Scientist: The target is a DUF2513 domain-containing protein from Herbaspirillum: MKRDKALMGEILKQLASFGTLYGDVEKIQSALPGQVAPEVILHHLRLLYDRGLAAVDMHNFWRVTDQGYDALEAGGDLFSKHDAPPPGHRGIDN

The starting nanobody, numbered sequentially along its chain, is: QVQLVETGGGLVQPGGSLRLSCTASGFTIKFFSMNWVRQAPGKGLEWLSLIMGAFGFPSYADSVKGRFTISRDNAKNTLYLQMNSLQPDDTAVYFCARMKYNEDRPGEVIFAHWGQGTQVTVSS

Predicted complex (target, then binder):
Amino acid sequence: MKRDKALMGEILKQLASFGTLYGDVEKIQSALPGQVAPEVILHHLRLLYDRGLAAVDMHNFWRVTDQGYDALEAGGDLFSKHDAPPPGHRGIDN
Amino acid sequence: QVQLVETGGGLVQPGGSLRLSCTASGFTIKFFSMNWVRQAPGKGLEWLSLIMGAFGFPSYADSVKGRFTISRDNAKNTLYLQMNSLQPDDTAVYFCARMKYNEDRPGEVIFAHWGQGTQVTVSS
């Protein structure tokens, strides 16, 4: 299953919108635009977990980590520079 | 509609074994932590085991560790509890359960969906 960076950002944003409440796959699915399969949501939650941006407890409730809030507050850039080229060189690489 | 149906209870002798089943409808168990709990006569609910939806890790109460094994069959949407070395104090109604977040007390979980239960009786 491929990584959708936009979906990762949207899932993290929705989790943050739940405030101090936790989210599960059903709650996230209901909050997302369109129809996103539960398997796709879980895959991207695991990717957010791998990056330290989301955490999950033993009851399978998901929350945003402190690092996840930092990413959201930095204008939604969830990815380091190794995921994207430096801003000043985008046109040259093409 | 969410529904959970427990089966497989019965009468067994001390030292015997039983396998409980819990079939879910209205949701997919793979995406949630699923739990087994029991209620002995005249006592409160006792949590026994869970299997974590996100990573499939099991967890057990000390009272059943080594004797009980939780598992699931995602294709059948069914949760299992294999119970070995049963003793008279394992006599109870056994429930499978899905938890929800307690909206009134953040960070706390409560039982949201559970079945009618299945009776397990361990007696000579």

Colleague: Every structure and binding effect discussed here is predicted by computation, not measured.

Scientist: What does S33A in the binder's CDR1 do?

Colleague: Predicted affinity falls. Ser33 hydrogen-bonds to the backbone of target Met58 and Asn60 and rests against target His59. The alanine design has no reliable modelled pose, but losing the hydroxyl is a plausible cause.

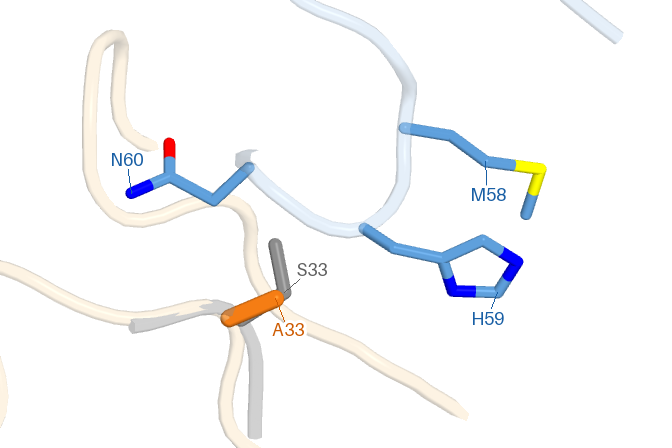
S33A, with the old side chain gray, the new one orange, and target Met58, His59 and Asn60 blue. Only one of the repeated predictions is pictured each time, with dashes for its possible hydrogen bonds; a bond that most other predictions lack is treated as absent in the text.

Scientist: And S33Q at the same position?

Colleague: That design is expected to be a much weaker binder than the start, which remains the running best. Its placement is also uncertain. Glutamine can form hydrogen bonds, but is probably too long to make them where serine does.

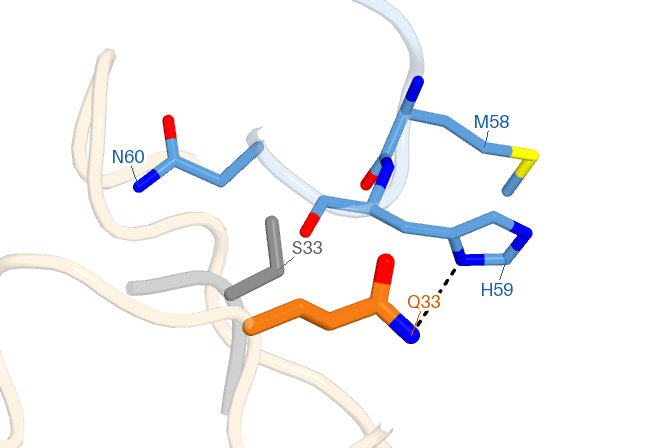
S33Q beside target Met58, His59 and Asn60.

Scientist: What about Y101Q in CDR3?

Colleague: Predicted affinity rises, making this the running best. Tyrosine contacts only target Tyr22, whereas glutamine lies against target Leu21, Tyr22 and Phe61 and hydrogen-bonds to the Tyr22 backbone. The slimmer side chain may let the loop settle closer: binder Glu103 now meets target Leu21, and binder Pro106 meets target Thr20 and Leu21. Binder Phe32 does lose contact with target Asp24.

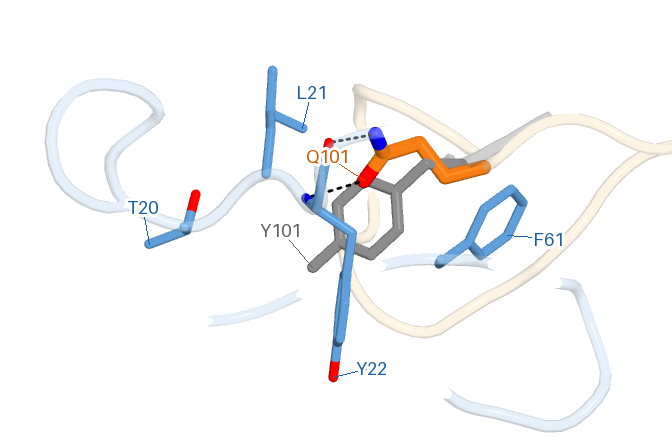
Y101Q with target Thr20, Leu21, Tyr22 and Phe61.

Scientist: With Gln101 carried forward, how does F32L in CDR1 fare?

Colleague: It is predicted to destabilize the complex. The phenylalanine ring leans on target Glu26, while leucine only grazes target Asn60. A broad, flat ring seems better suited to covering the glutamate's carbon chain.

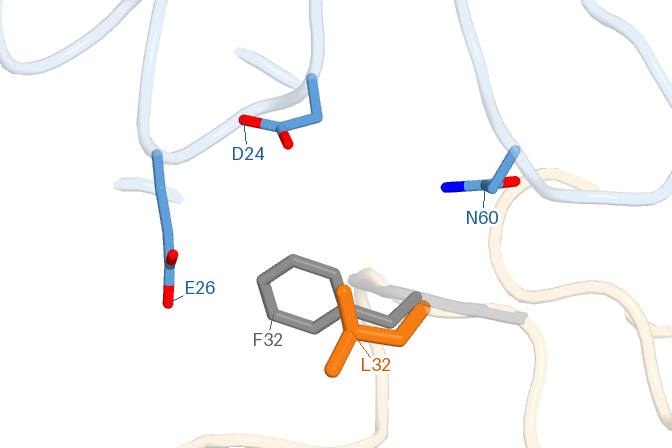
F32L near target Asp24, Glu26 and Asn60.

Scientist: Suppose G53A in CDR2 comes together with Q101Y.

Colleague: Predicted affinity falls sharply. In the running best, the Gly53 backbone hydrogen-bonds to target Asn60, and Gln101 bonds to target Tyr22. No dependable pose shows what replaces these contacts. Restoring tyrosine undoes a favorable mutation, and alanine may crowd CDR2, but their shares cannot be separated.

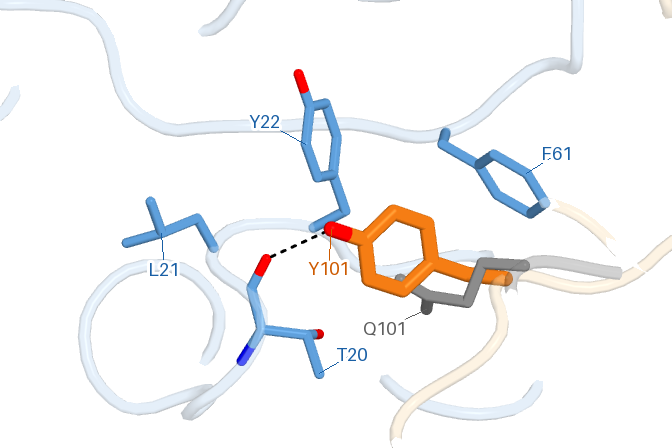
Q101Y with target Thr20, Leu21, Tyr22 and Phe61.

Scientist: How does M52F in CDR2 compare?

Colleague: A much weaker binder is expected. Methionine sits against target Val56 and Met58. Phenylalanine keeps both and adds target Asp57 and Asn60. Elsewhere, binder Met99 gains target His59, while binder Phe57 loses target Ile92. These contacts don't explain so large a drop, though a rigid ring may fit less comfortably than flexible methionine.

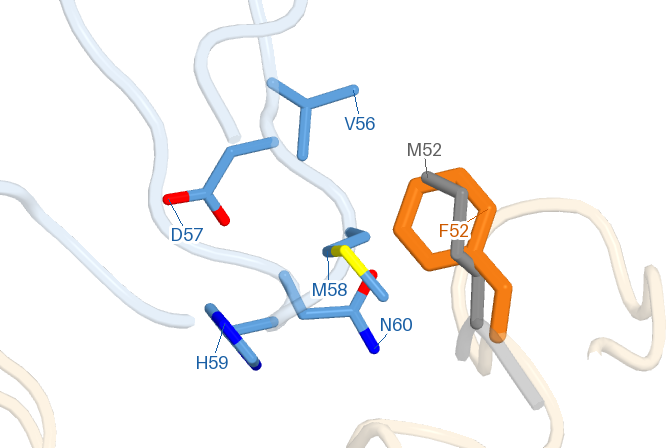
M52F along target Val56 through Asn60.

Scientist: What happens with P106H in CDR3?

Colleague: Predicted affinity falls. Proline nestles against target Thr20 and Leu21, whereas histidine makes no lasting contact. Proline's compact ring probably supplies both a nonpolar surface and a restraint on the loop.

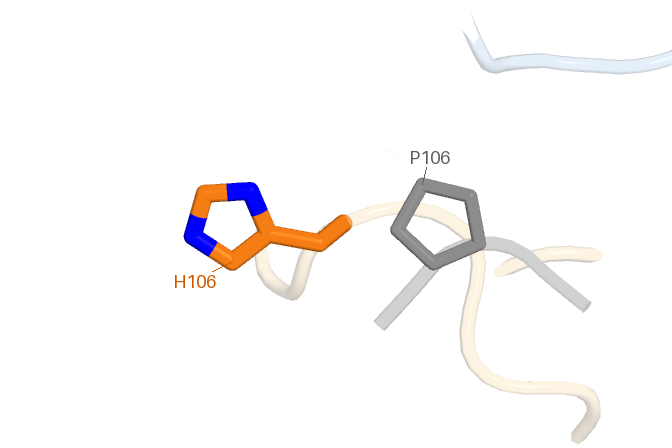
P106H, with the old binder laid onto the new pose and no target residue close enough to draw.

Scientist: And T28G in CDR1 combined with A54I in CDR2?

Colleague: The pair is predicted to stabilize the complex, and both mutations join the running best. Binder position 28 has no persistent target contact either way. Ala54 touches target Trp62 and makes backbone hydrogen bonds to target Arg46 and Asn60. Isoleucine keeps only the Asn60 bond but packs against target Leu42, Arg46 and Trp62, while binder Phe55 loses target Val56. Fuller hydrophobic packing is a reasonable explanation, though neither mutation is tested alone.

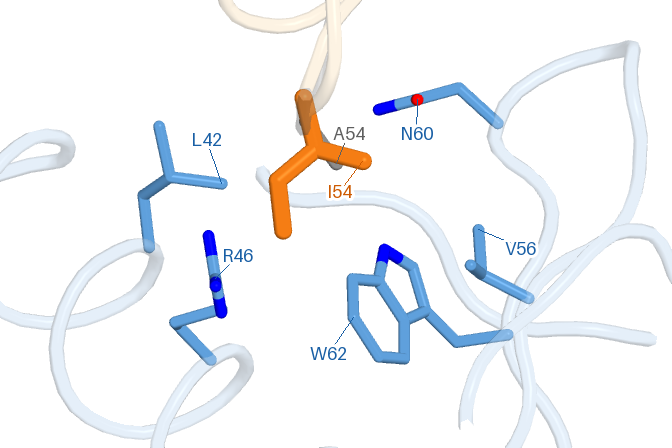
A54I among target Leu42, Arg46, Val56, Asn60 and Trp62.

Scientist: From there, what does E103K in CDR3 do?

Colleague: The design is expected to bind more weakly. Glutamate rests on target Leu21, which lysine only brushes. The charge reversal may also matter, but neither residue shows a charged partner on the target.

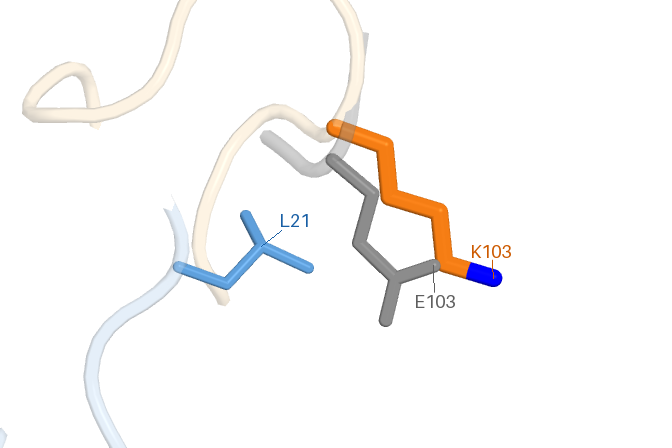
E103K beside target Leu21.

Scientist: What about L50I in CDR2?

Colleague: Predicted affinity falls steeply. Both side chains contact target Met58, but binder Gly53 loses its backbone bond to target Asn60, and binder Phe55 comes away from target Arg46. Isoleucine branches nearer the backbone, which may shift the rest of CDR2.

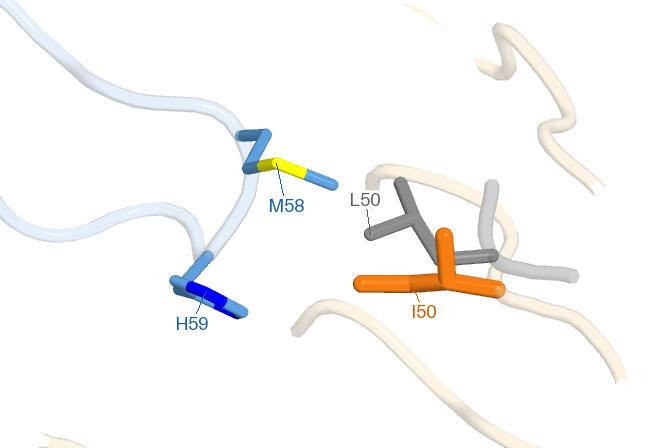
L50I next to target Met58 and His59.

Scientist: How does G53D turn out?

Colleague: It is predicted to destabilize the complex greatly. Aspartate trades glycine's backbone bond to target Asn60 for a salt bridge with target Arg46. Binder Ser33 and Ile54 also lose their bonds to that asparagine, and Ile54 leaves target Leu42. New packing, of binder Met52 on target Asn60 and binder Phe55 on target Val56, apparently cannot offset the disrupted network, even with the salt bridge.

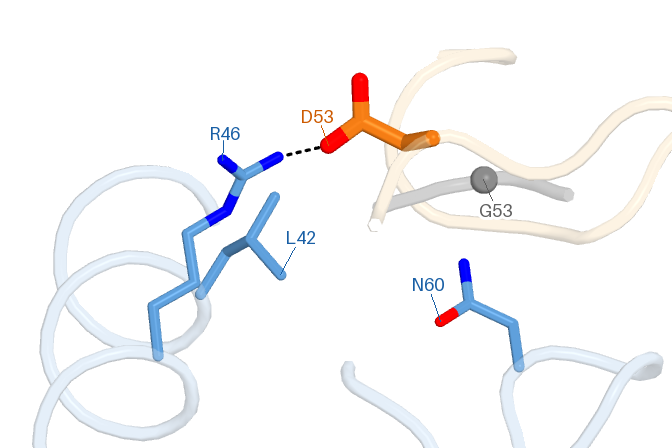
G53D with target Leu42, Arg46 and Asn60.

Scientist: What is the effect of F27N in CDR1?

Colleague: This is expected to be a far weaker binder. Phenylalanine only skims target Glu26, and asparagine only skims target Glu26 and Pro38. Farther away, binder Gly53 loses its bond to target Asn60 and binder Phe55 loses target Arg46, although binder Ile54 gains a backbone bond to that arginine. The ring may support the nanobody's own loop structure, shaping the interface indirectly.

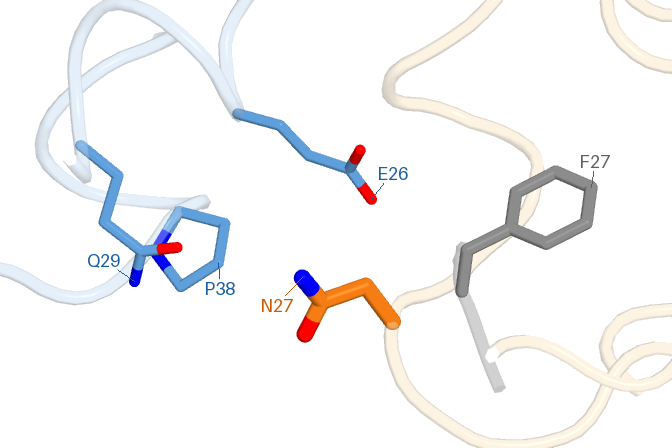
F27N near target Glu26, Gln29 and Pro38.

Scientist: And K30H in the same loop?

Colleague: Predicted affinity rises, so His30 enters the running best. Lysine's salt bridge with target Glu39 becomes a hydrogen bond from histidine. That exchange alone doesn't explain the gain, though a less flexible side chain may cost less to hold in place.

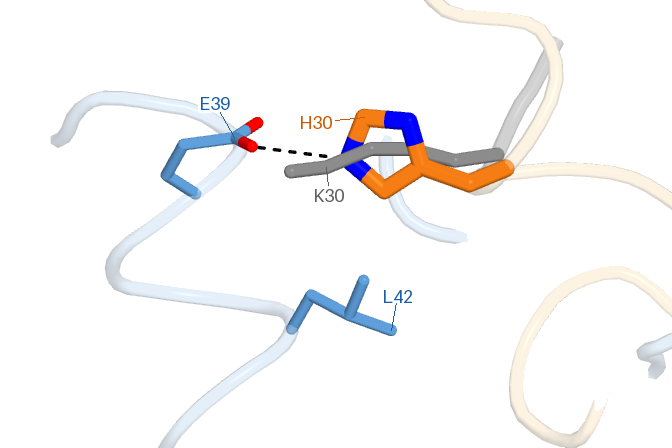
K30H with target Glu39 and Leu42.

Scientist: On that background, what do I54T and Q101Y do together?

Colleague: They are predicted to destabilize the complex. Threonine adds hydrogen bonds to target Arg46 and Asn60 but gives up isoleucine's packing on target Leu42 and Asn60. Tyrosine keeps target Tyr22 and Phe61 as neighbors but lacks glutamine's backbone bond and its contact with target Leu21. Binder Pro106 loses target Thr20, while binder Phe55 regains target Val56. Either mutation could contribute.

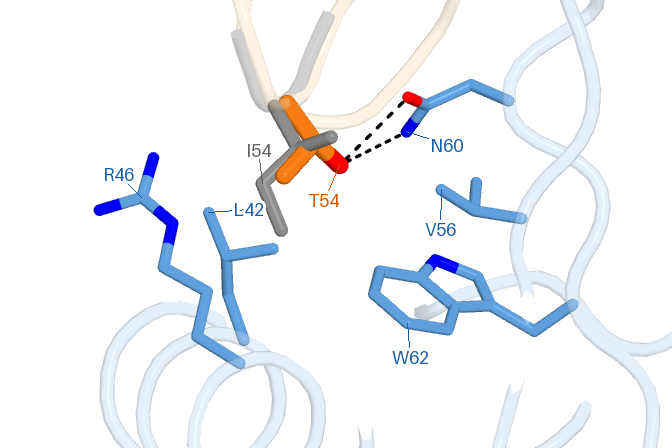
I54T among target Leu42, Arg46, Val56, Asn60 and Trp62.

Scientist: What does G53N give?

Colleague: Predicted affinity falls a long way. Asparagine keeps glycine's backbone bond to target Asn60 and also presses against that residue. However, binder Phe31, Ser33 and Ile54 all lose their hydrogen bonds to it, with only binder Phe32 gaining one. Together with the alanine and aspartate designs, this suggests there is little room for a side chain here.

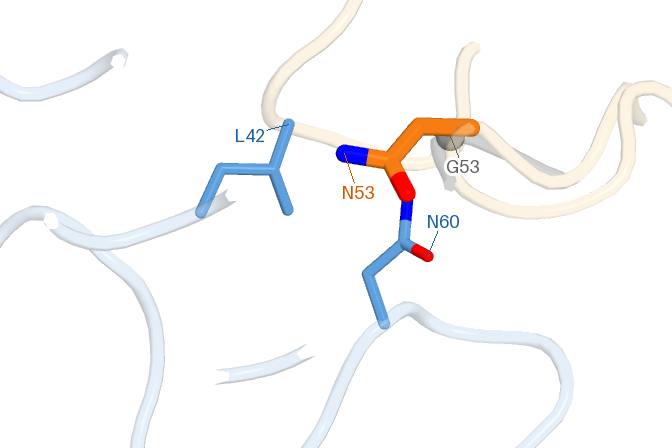
G53N beside target Leu42 and Asn60.

Scientist: How about L50V?

Colleague: A much weaker binder is expected, and the running best stands. Valine scarcely reaches target Met58, where leucine packs, and binder Ser33 loses its bond to the backbone of target Asn60. Valine and isoleucine both branch at the beta carbon, so shape seems to matter here beyond hydrophobicity.

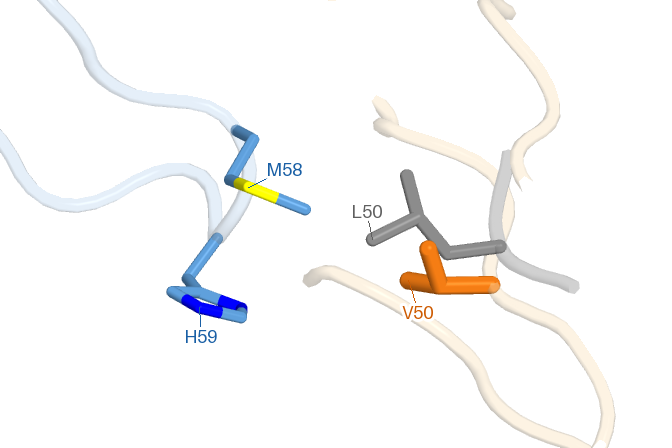
L50V next to target Met58 and His59.

Scientist: Which design ranks highest overall?

Colleague: The one carrying T28G, K30H, A54I and Y101Q. It is expected to be a far stronger binder than the start, with moderate confidence in its modelled interface.

Its sequence is: QVQLVETGGGLVQPGGSLRLSCTASGFGIHFFSMNWVRQAPGKGLEWLSLIMGIFGFPSYADSVKGRFTISRDNAKNTLYLQMNSLQPDDTAVYFCARMKQNEDRPGEVIFAHWGQGTQVTVSS

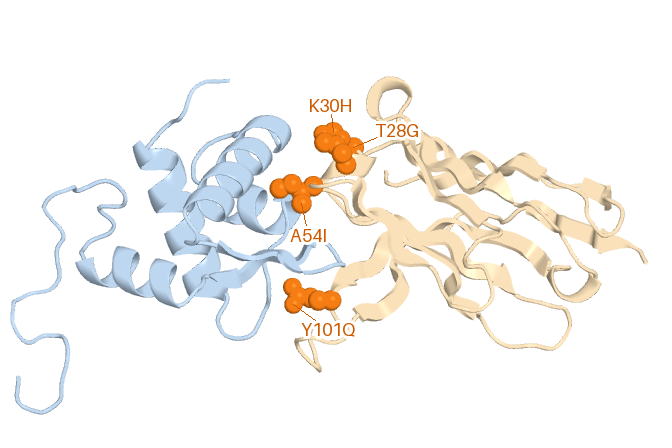
The whole final complex, with the target pale blue, the binder pale orange and side chains that differ from the start as orange spheres.

Scientist: So what does this target want from a binder?

Colleague: The predictions favor an intact hydrogen-bond network around target Asn60, supplied by binder Ser33 and the backbones of binder residues 31, 53 and 54. That means a small hydroxyl at 33 and glycine at 53.

Around it, they favor nonpolar side chains of particular shapes: Phe32 against target Glu26, Leu50 and Met52 against target Met58, Pro106 against target Thr20 and Leu21, and probably Ile54 against target Leu42 and Trp62. The preferred polar residues are His30 for target Glu39, Gln101 for the backbone of target Tyr22, and Glu103 beside target Leu21. Binder Phe31, Phe55 and Val109 add packing, and binder Arg98 forms a salt bridge with target Glu26, though no design varies these.

The predictions argue against beta branching at binder position 50, extra bulk at 33, 52 or 53, and replacing Phe27 just because it hardly meets the target. They also warn against gaining a new contact at the expense of the hydrogen bonds to target Asn60.